The starting design was an antibody Fv that sat across the strands and neighbouring loops of a winged helix-turn-helix transcriptional regulator from an Anaerolineae bacterium. The structures and binding effects here may be plausible, but all were computed, not measured.

Target: MGRKASVDRIQEIGKFVERHPGCKPTDVARELGLKPSAVTRSLPAVEDAGILLYEDKKGGLWPFGKQR

Starting design: VH: QVQLQESGPGLVKPSQTLSLTCTVSGGSITSNTLLWSWIRQPPGKGLEWIGVIYNGGNTDYSPSLKSRVSISWDTSKNQFSLKLSSVTPADTAVYYCARMLFRINSLKLDYWGQGTMVTVSS VL: QSALTQPPSVSGTPGQSVTISCAGANNNIAGDFYISWYQQLPGTAPKLMIYKDNKRPSGIPDRFSGSKSGNTASLTISGLQAEDEADYYCASFGPDPPWVFGTGTKLTVL

The two are predicted to dock like this:
């Protein structure tokens, strides 16, 4: 799984959270067929790509503002 | 290292447009995890968020000011600017520009300009 | 129009601990979103002291600590010093604006 697959994962995480504000990493993992830890480990790369996902105190993920 | 500096007229007449510029040095304003904000403080009063410009150029504004405010940037000059139209004496305040850093899935205002006093008076 | 209510003033003597409260009416203090704290020395711009409820940026002394219980966030300053005399603001920066500052607290060191 090369660079293209990693870019696709980052975008898919962002799109799922945009459609499901407040979702947990476990919800993302279920949709994408990943372990929850793989989603959590991807979040720094998602952030570095400019997809800003706000994490609440319960681990829910939210699209941040109007970054697009 | 990173420094922000506000500039613009200190005196503006009622009904005119208040116009301020923030010049950023020591870093680029187009970084993916940075956003740029204006905040104001009327004399003797608290801090009021005005608005933000996101990476990519989109903006959000305080609902109380949204009809009169615009924030823009000039990435070639590493600057972002505030325009507030139809000012009244109630708009008299110290105006701050500030950097909002998004890191570890959270947001903070980590660098502020020194502030510039704008007085709205005849 | 802040939804974050702080006491207008608090005071303490050098060496004591003081606590500044920040109560949210219907928003994110008791909920899922984080609070930050800013110090404003007289005549200067605000300075970030605490983010994510209880995290200190580099360079902030550990005598500044943040906590949250129920609907109230708190900034505690232990070992109070004269230089801590300032205004203090909490702030709520959730995923969507509007972003709000608290009403502000003047700390006097007696």
């Amino acid at each position: 799984m090369g660079r293209k697959a990693s870019v696709d994962r980052i975008q898919e995480i962002g799109k799922f959270v945009e459609r499901h504000p407040g979702c947990k990493p476990t919800d993302v993992a279920r949709e994408l067929g990943l372990k929850p830890s793989a989603v959590t480990r991807s979040l720094p790369a998602v952030e570095d790509a400019g997809i800003l996902l706000y994490e609440d105190k319960k681990g829910g993920l939210w699209p941040f503002g109007k970054q697009r | 290292q990173v420094q922000l500096q506000e500039s613009g007229p200190g005196l503006v007449k009622p009904s005119q447009t208040l116009s301020l510029t923030c010049t950023v040095s020591g870093g680029s304003i187009t970084s993916n995890t940075l956003l740029w904000s204006w905040i104001r403080q009327p004399p003797g009063k608290g801090l009021e968020w005005i608005g933000v410009i996101y990476n990519g150029g989109n903006t959000d504004y305080s609902p109380s000011l949204k009809s009169r405010v615009s924030i823009s940037w000039d990435t070639s000059k590493n600057q972002f600017s505030l325009k507030l139209s139809s000012v009244t004496p109630a708009d008299t305040a110290v105006y701050y520009c500030a950097r909002m850093l998004f890191r570890i899935n959270s947001l903070k205002l980590d660098y502020w300009g020194q502030g510039t006093m704008v007085t709205v008076s005849s | 129009q802040s939804a974050l209510t702080q006491p207008p003033s608090v005071s303490g003597t050098p060496g004591q601990s003081v606590t500044i409260s920040c109560a949210g009416a219907n928003n994110n203090i008791a909920g899922d979103f984080y609070i930050s704290w800013y110090q404003q020395l007289p005549g200067t711009a605000p300075k970030l002291m605490i983010y994510k409820d209880n995290k200190r940026p580099s360079g902030i002394p550990d005598r500044f600590s943040g906590s949250k219980s129920g609907n109230t966030a708190s900034l505690t300053i232990s070992g109070l010093q004269a230089e801590d005399e300032a205004d203090y603001y909490c702030a709520s920066f959730g995923p969507d604006p509007p972003w709000v500052f608290g009403t502000g607290t003047k700390l006097t060191v007696l």

Numbering is sequential along each chain rather than by an antibody scheme. Binder residues carry VH or VL, and unlabelled residues are the target's.

VH F102 lay against a largely hydrophobic patch of L52, L53, Y54 and F64, while VH R103 paired with E47 and D48 on the adjacent helix. VL F33 covered Y54, D56 and W62, and VL D53 formed a salt bridge with K57. Each variant was compared with the parent sequence, meaning the best design up to that point.

The first variant, VL F93Y+G94S, changed two CDR-L3 residues that only grazed Y54 and, for the glycine, F64. Predicted binding was improved, and it became the parent sequence. VL Y93 nestled against Y54, W62 and F64 and hydrogen-bonded to the P63 backbone, while VL S94 made no lasting contact. Fuller aromatic packing probably helped, though the serine may have contributed by shaping the loop.

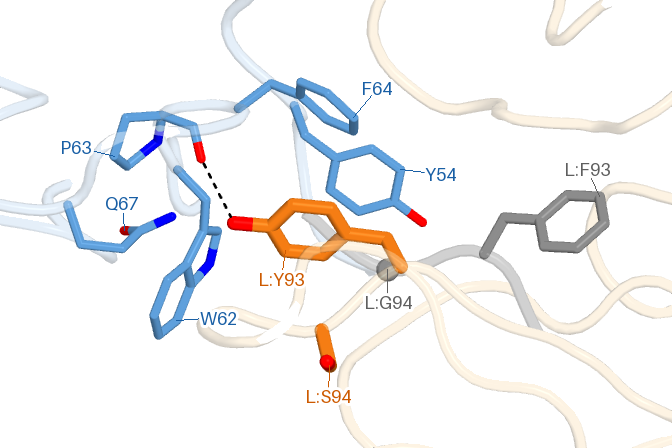
VL F93Y+G94S near Y54, W62, P63 and F64, with old side chains gray, new ones orange and target residues blue. Here and below, any dashes link polar atoms that lie close in one sampled model; the discussion ignores those that don't recur across predictions.

In VH N32T+F102Y, the asparagine had bonded to the D48 backbone and touched G50, and the phenylalanine had contacted E47, L52, L53 and Y54. The pair came out far behind in the prediction. VH T32 kept its bond, while VH Y102 bonded to the L53 backbone and traded E47 and Y54 for F64. The hydroxyl may have pulled the ring out of place.

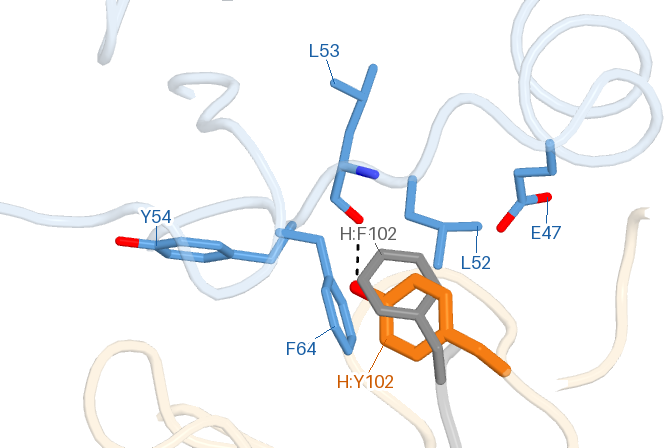
VH F102Y among E47, L52, L53, Y54 and F64.

VH L107I + VL Y93F altered a CDR-H3 leucine resting on Y54 and F64 and the tyrosine bonded to P63. Predicted binding was essentially unchanged, so the parent sequence stayed. The isoleucine kept both partners, whereas VL F93 lost the bond and most of its packing. That suggested the tyrosine alone might not explain the earlier gain.

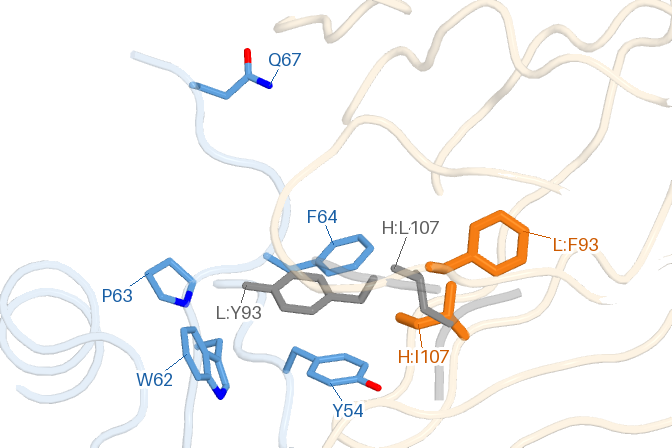
VH L107I + VL Y93F beside Y54, W62, P63 and F64.

Next came VH L35H + VL Y34E. The CDR-H1 leucine had touched L52 and F64, and the CDR-L1 tyrosine had leaned on K57, its backbone bonded to Y54. This variant was predicted to bind more weakly. VH H35 kept only F64, and VL E34 only the backbone bond, with no salt bridge to K57. Both sites seemed to prefer nonpolar surface.

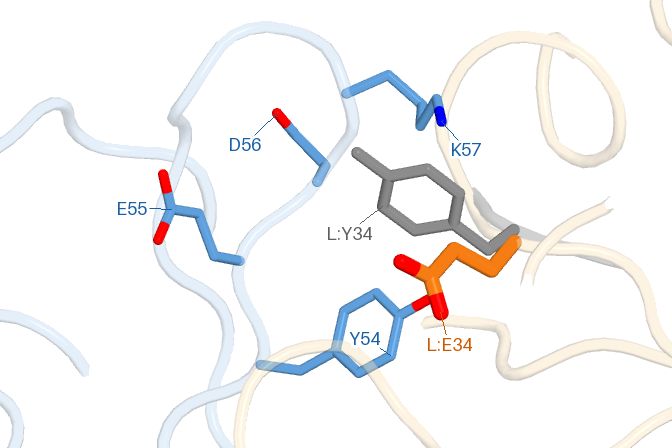
VL Y34E beside Y54, D56 and K57.

VH T33N + VL F33R replaced a threonine touching E47 and the ring covering Y54, D56 and W62. By the model, it was much less likely to bind. VH N33 only brushed the target, VL R33 had no stable contact, and VH L35 lost its packing too. A flexible, charged arginine was probably a poor substitute for a ring on that aromatic surface.

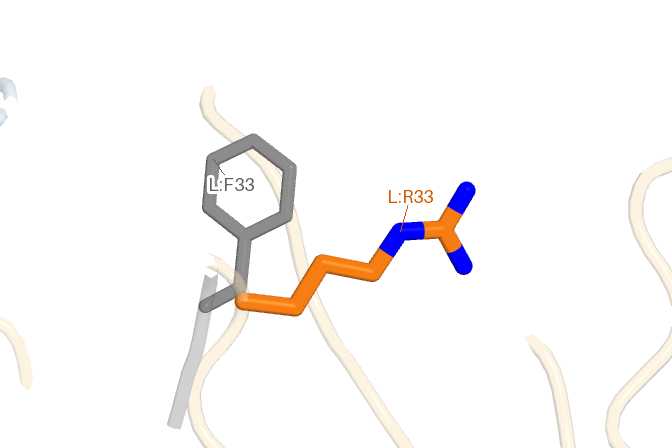
VL F33R, with the old binder overlaid on the new pose.

VH L35R + VL F33W changed that same ring along with the leucine on L52 and F64. Predicted binding was sharply reduced. No reliable pose emerged, so there were no new contacts to interpret. Burying a charge against hydrophobic residues could have been costly, as could the tryptophan's bulk.

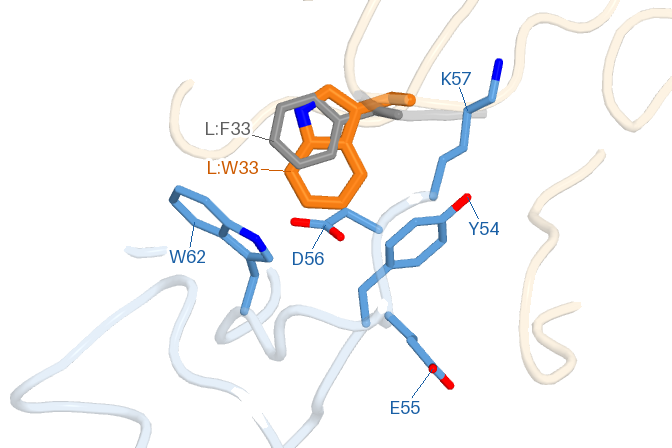
VL F33W near Y54, D56, K57 and W62.

VH F102S + VL Y93M exchanged two rings that both touched Y54, the first also reaching L52 and the second W62 and F64. The mutations were predicted to weaken binding greatly. Again the binder could not be placed with confidence. Removing both aromatics plausibly left too little to cover the hydrophobic patch.

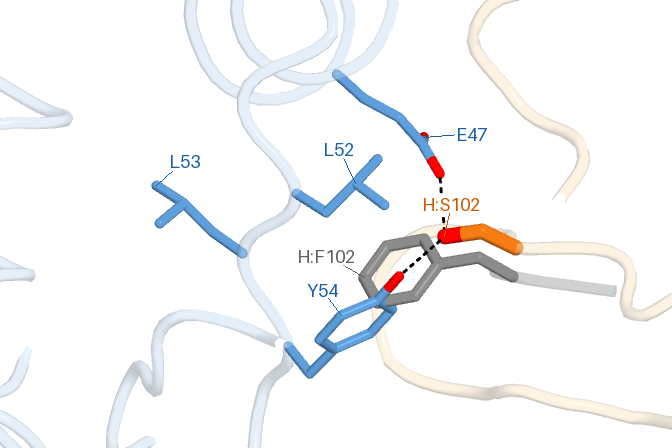
VH F102S near E47, L52, L53 and Y54.

In VH I104Y + VL Y34F, the CDR-H3 isoleucine had touched L43 and made backbone bonds to E47 and E55, while the tyrosine had rested on K57. This variant was predicted to bind more tightly, and both mutations were carried forward. VL F34 preserved the old contacts. VH Y104 kept only the E47 bond, but neighbouring VH N105 gained hydrogen bonds to E47, L53 and E55. The loop may have settled better along the target strand, though neither mutation was tested alone.

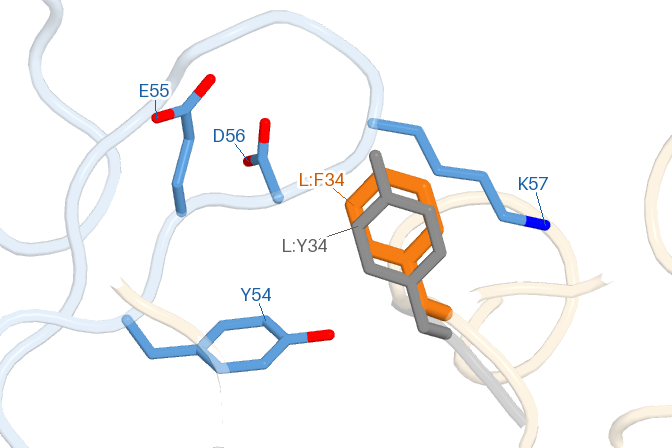
VL Y34F beside Y54, D56 and K57.

VH L35F+Y104I enlarged the leucine on L52 and F64 and reverted the tyrosine whose backbone bonded to E47. It fell far behind the new parent sequence in the prediction. VH F35 kept both partners, but VH I104 scarcely reached E47, and CDR-H2 lost contacts with G50, F64 and G65. Crowding by the new ring, the reversion, or both could have been responsible.

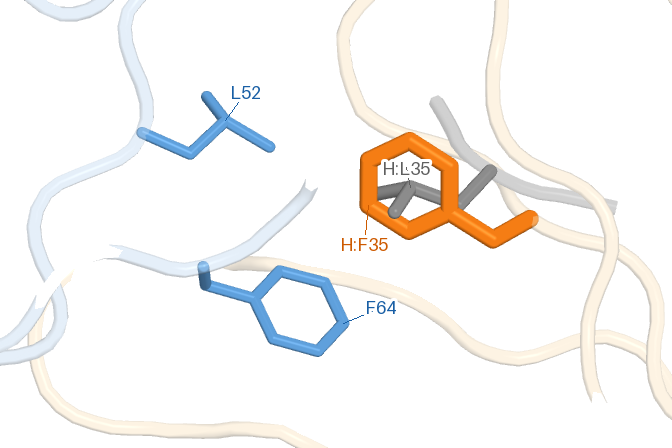
VH L35F against L52 and F64.

VL A30W+D53Y changed two residues that held K57, through a backbone hydrogen bond and a salt bridge respectively. Predicted binding was reduced. The pose shifted, with VL W30 lying on Y54 and VL Y53 finding no steady partner. The new aromatic contact apparently did not make up for releasing the lysine.

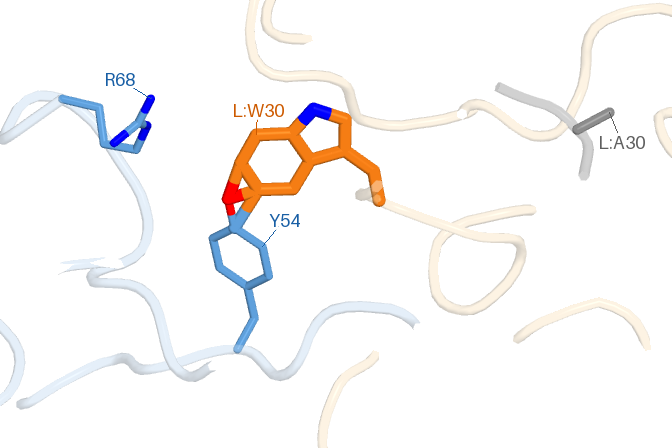
VL A30W near Y54 and R68, with the old binder overlaid on the new pose.

VH L109F + VL Y93F paired a CDR-H3 leucine lacking any stable target contact with the tyrosine bonded to P63. The prediction came out about level, and neither mutation was kept. VH F109 stayed off the target, and VL F93 still packed against Y54, W62 and F64. Once more, the hydroxyl looked dispensable.

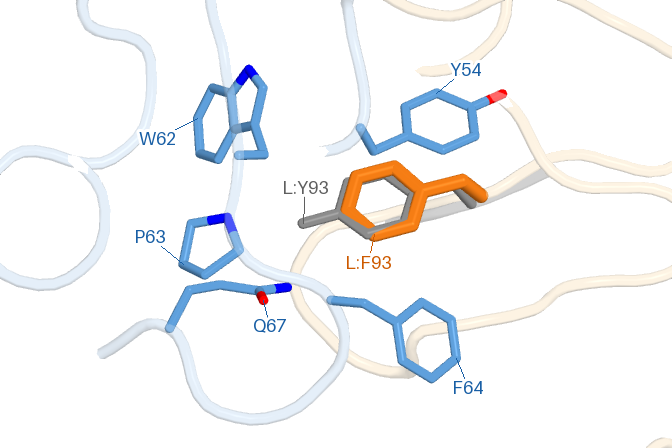
VL Y93F among Y54, W62, P63 and F64.

With VH N32K+V52F, the asparagine had bonded to the D48 backbone beside A49 and G50, and the CDR-H2 valine had touched F64. The variant was less likely to bind, by the model. VH K32 retained only G50. VH F52 reached F64 and G65, but VH Y54 lost F64 and VH N105 lost bonds to E47 and L53. Those losses probably outweighed the added packing.

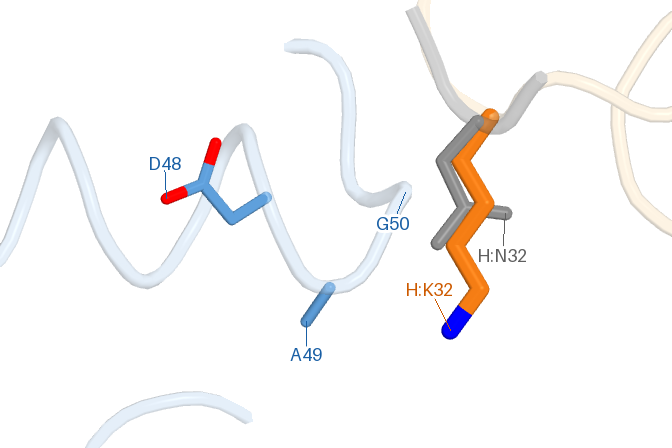
VH N32K beside D48, A49 and G50.

VH R103K+N105F replaced the arginine paired with E47 and D48 and the asparagine bonded to E47, L53 and E55. There was little change in predicted binding, and the parent sequence stood. VH K103 lost the salt bridges, while VH F105 kept its backbone bonds and lay against L43, E47 and E55. New packing may have offset the lost charge pairing, or those bridges were worth little.

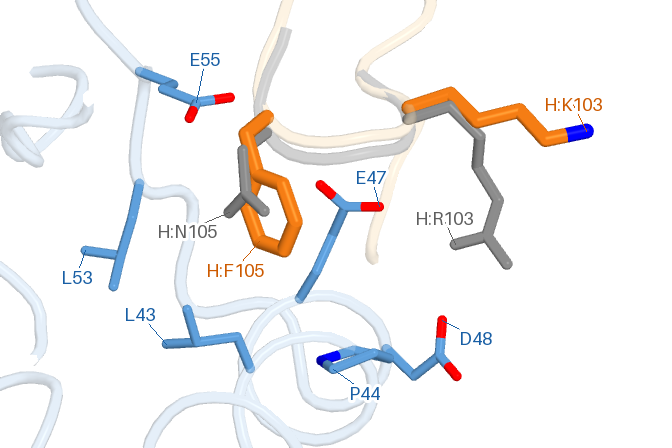
VH R103K+N105F near L43, E47, D48 and E55.

VH T59I + VL A30I involved two residues bonded through their backbones, to R68 and K57 respectively. It was predicted to bind more weakly. VL I30 kept its bond, but VH I59 lost R68 and adjacent VH D60 lost its bond to K66. This hinted at a disturbed fit between CDR-H2 and the target's tail.

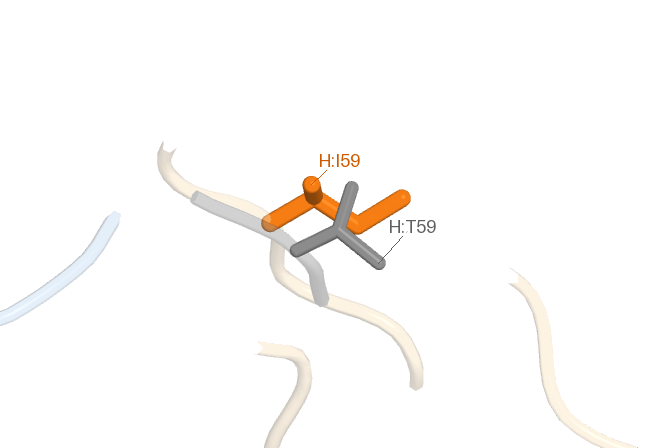
Close-up of VH T59I.

VH F102Y + VL Y93M returned to the two CDR3 rings flanking Y54. Predicted binding was greatly reduced. VH Y102 again bonded to the L53 backbone and left E47, while VL M93 offered a backbone bond to Y54 in place of the aromatic packing. Both variants containing VH F102Y fared badly, casting suspicion on that hydroxyl, although each carried a second mutation.

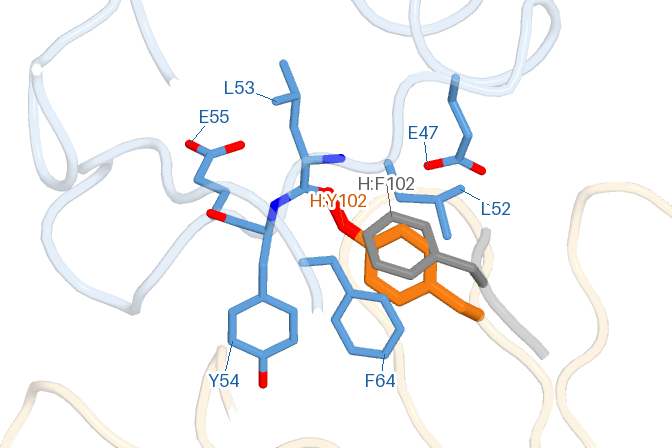
VH F102Y beside E47, L52, L53, Y54 and F64.

VH N32T+T33K changed the CDR-H1 pair that contacted E47 through G50 at the end of the helix. It came out behind in the prediction. VH K33 gained a salt bridge to D48, but VH T32 lost A49 and G50, and VH N105 lost its hydrogen bonds. Close fit seemed to matter more here than an extra charge pair.

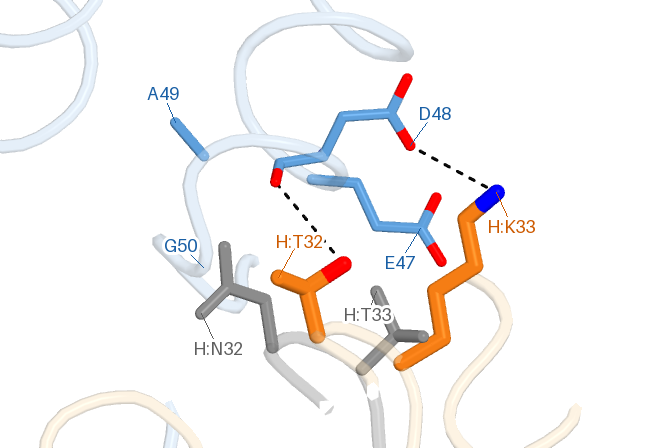
VH N32T+T33K along E47, D48, A49 and G50.

In VH T33N+N55L, the threonine had rested on E47, and the CDR-H2 asparagine had bonded to the G50 backbone. Together the mutations were predicted to weaken binding. VH N33 made no persistent contact, and VH L55 merely skimmed G50. A leucine side chain cannot hydrogen-bond, and the two losses likely loosened this edge of the interface.

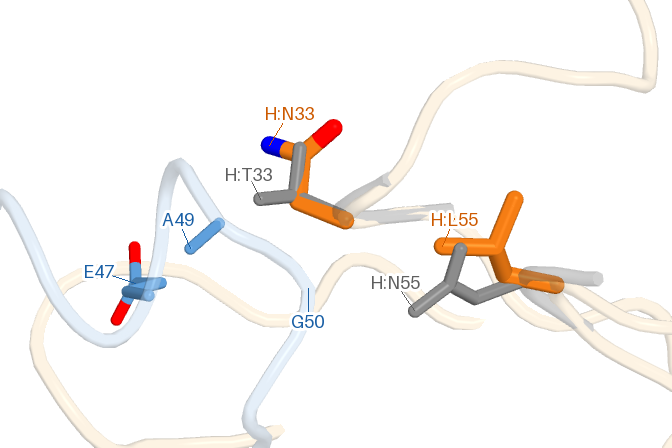
VH T33N+N55L near E47, A49 and G50.

VH D60I+N105G replaced an aspartate that touched G65 and bonded to the K66 backbone, and the asparagine bonded to E47, L53 and E55. Predicted binding was about the same, so neither was adopted. VH I60 lay on F64 and G65, and VH G105 kept the backbone bonds to E47 and E55. As with phenylalanine there, the main chain appeared to do the important work.

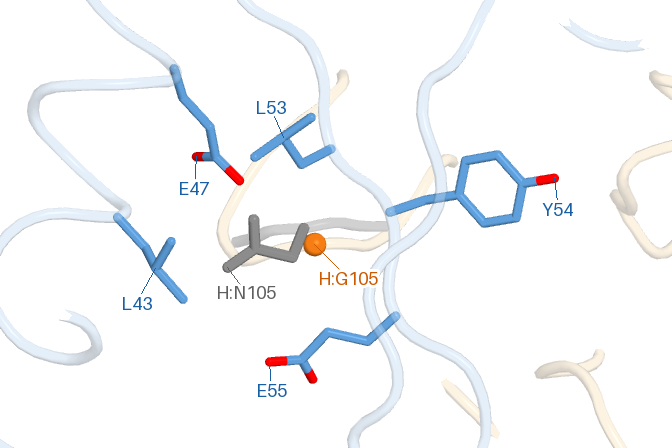
VH N105G beside E47, L53 and E55.

The best design overall was VH I104Y + VL Y34F+F93Y+G94S. It had a confidently modelled interface and was predicted to bind more tightly than the starting design.

Final design: VH: QVQLQESGPGLVKPSQTLSLTCTVSGGSITSNTLLWSWIRQPPGKGLEWIGVIYNGGNTDYSPSLKSRVSISWDTSKNQFSLKLSSVTPADTAVYYCARMLFRYNSLKLDYWGQGTMVTVSS VL: QSALTQPPSVSGTPGQSVTISCAGANNNIAGDFFISWYQQLPGTAPKLMIYKDNKRPSGIPDRFSGSKSGNTASLTISGLQAEDEADYYCASYSPDPPWVFGTGTKLTVL

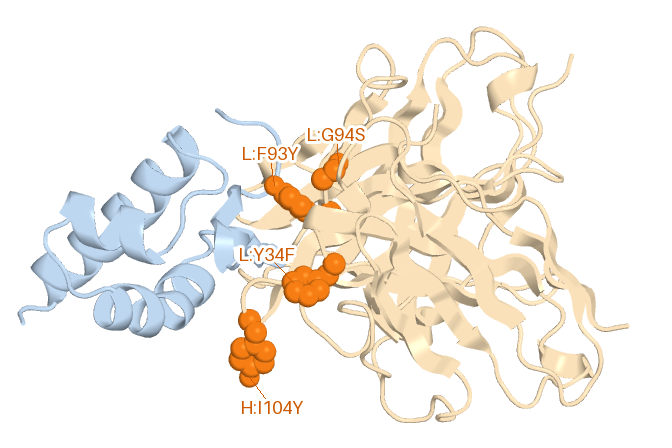
The final complex, with the target pale blue, the binder pale orange and side chains that differ from the start as orange spheres.

Because mutations always came in pairs, the preferences at single positions remained inferences. Above all, the predictions favored hydrophobic cover for L52, Y54, W62 and F64: phenylalanine at VH 102 and VL 33, leucine at VH 35, and tyrosine or phenylalanine at VL 93 alongside VL S94. They also favored VH Y104 together with VL F34.

Around that core, the preferred designs kept VH N32, VH T33 and VH N55 at the helix end, VH T59 by the tail, and VL A30 and VL D53 on K57. VH 105 tolerated very different side chains while its backbone bonds held. The changes to avoid, by the model, were polar or charged replacements in the hydrophobic core, extra bulk at VH 35 or VH 52, and swaps that gave up the grip on K57 or the helix end.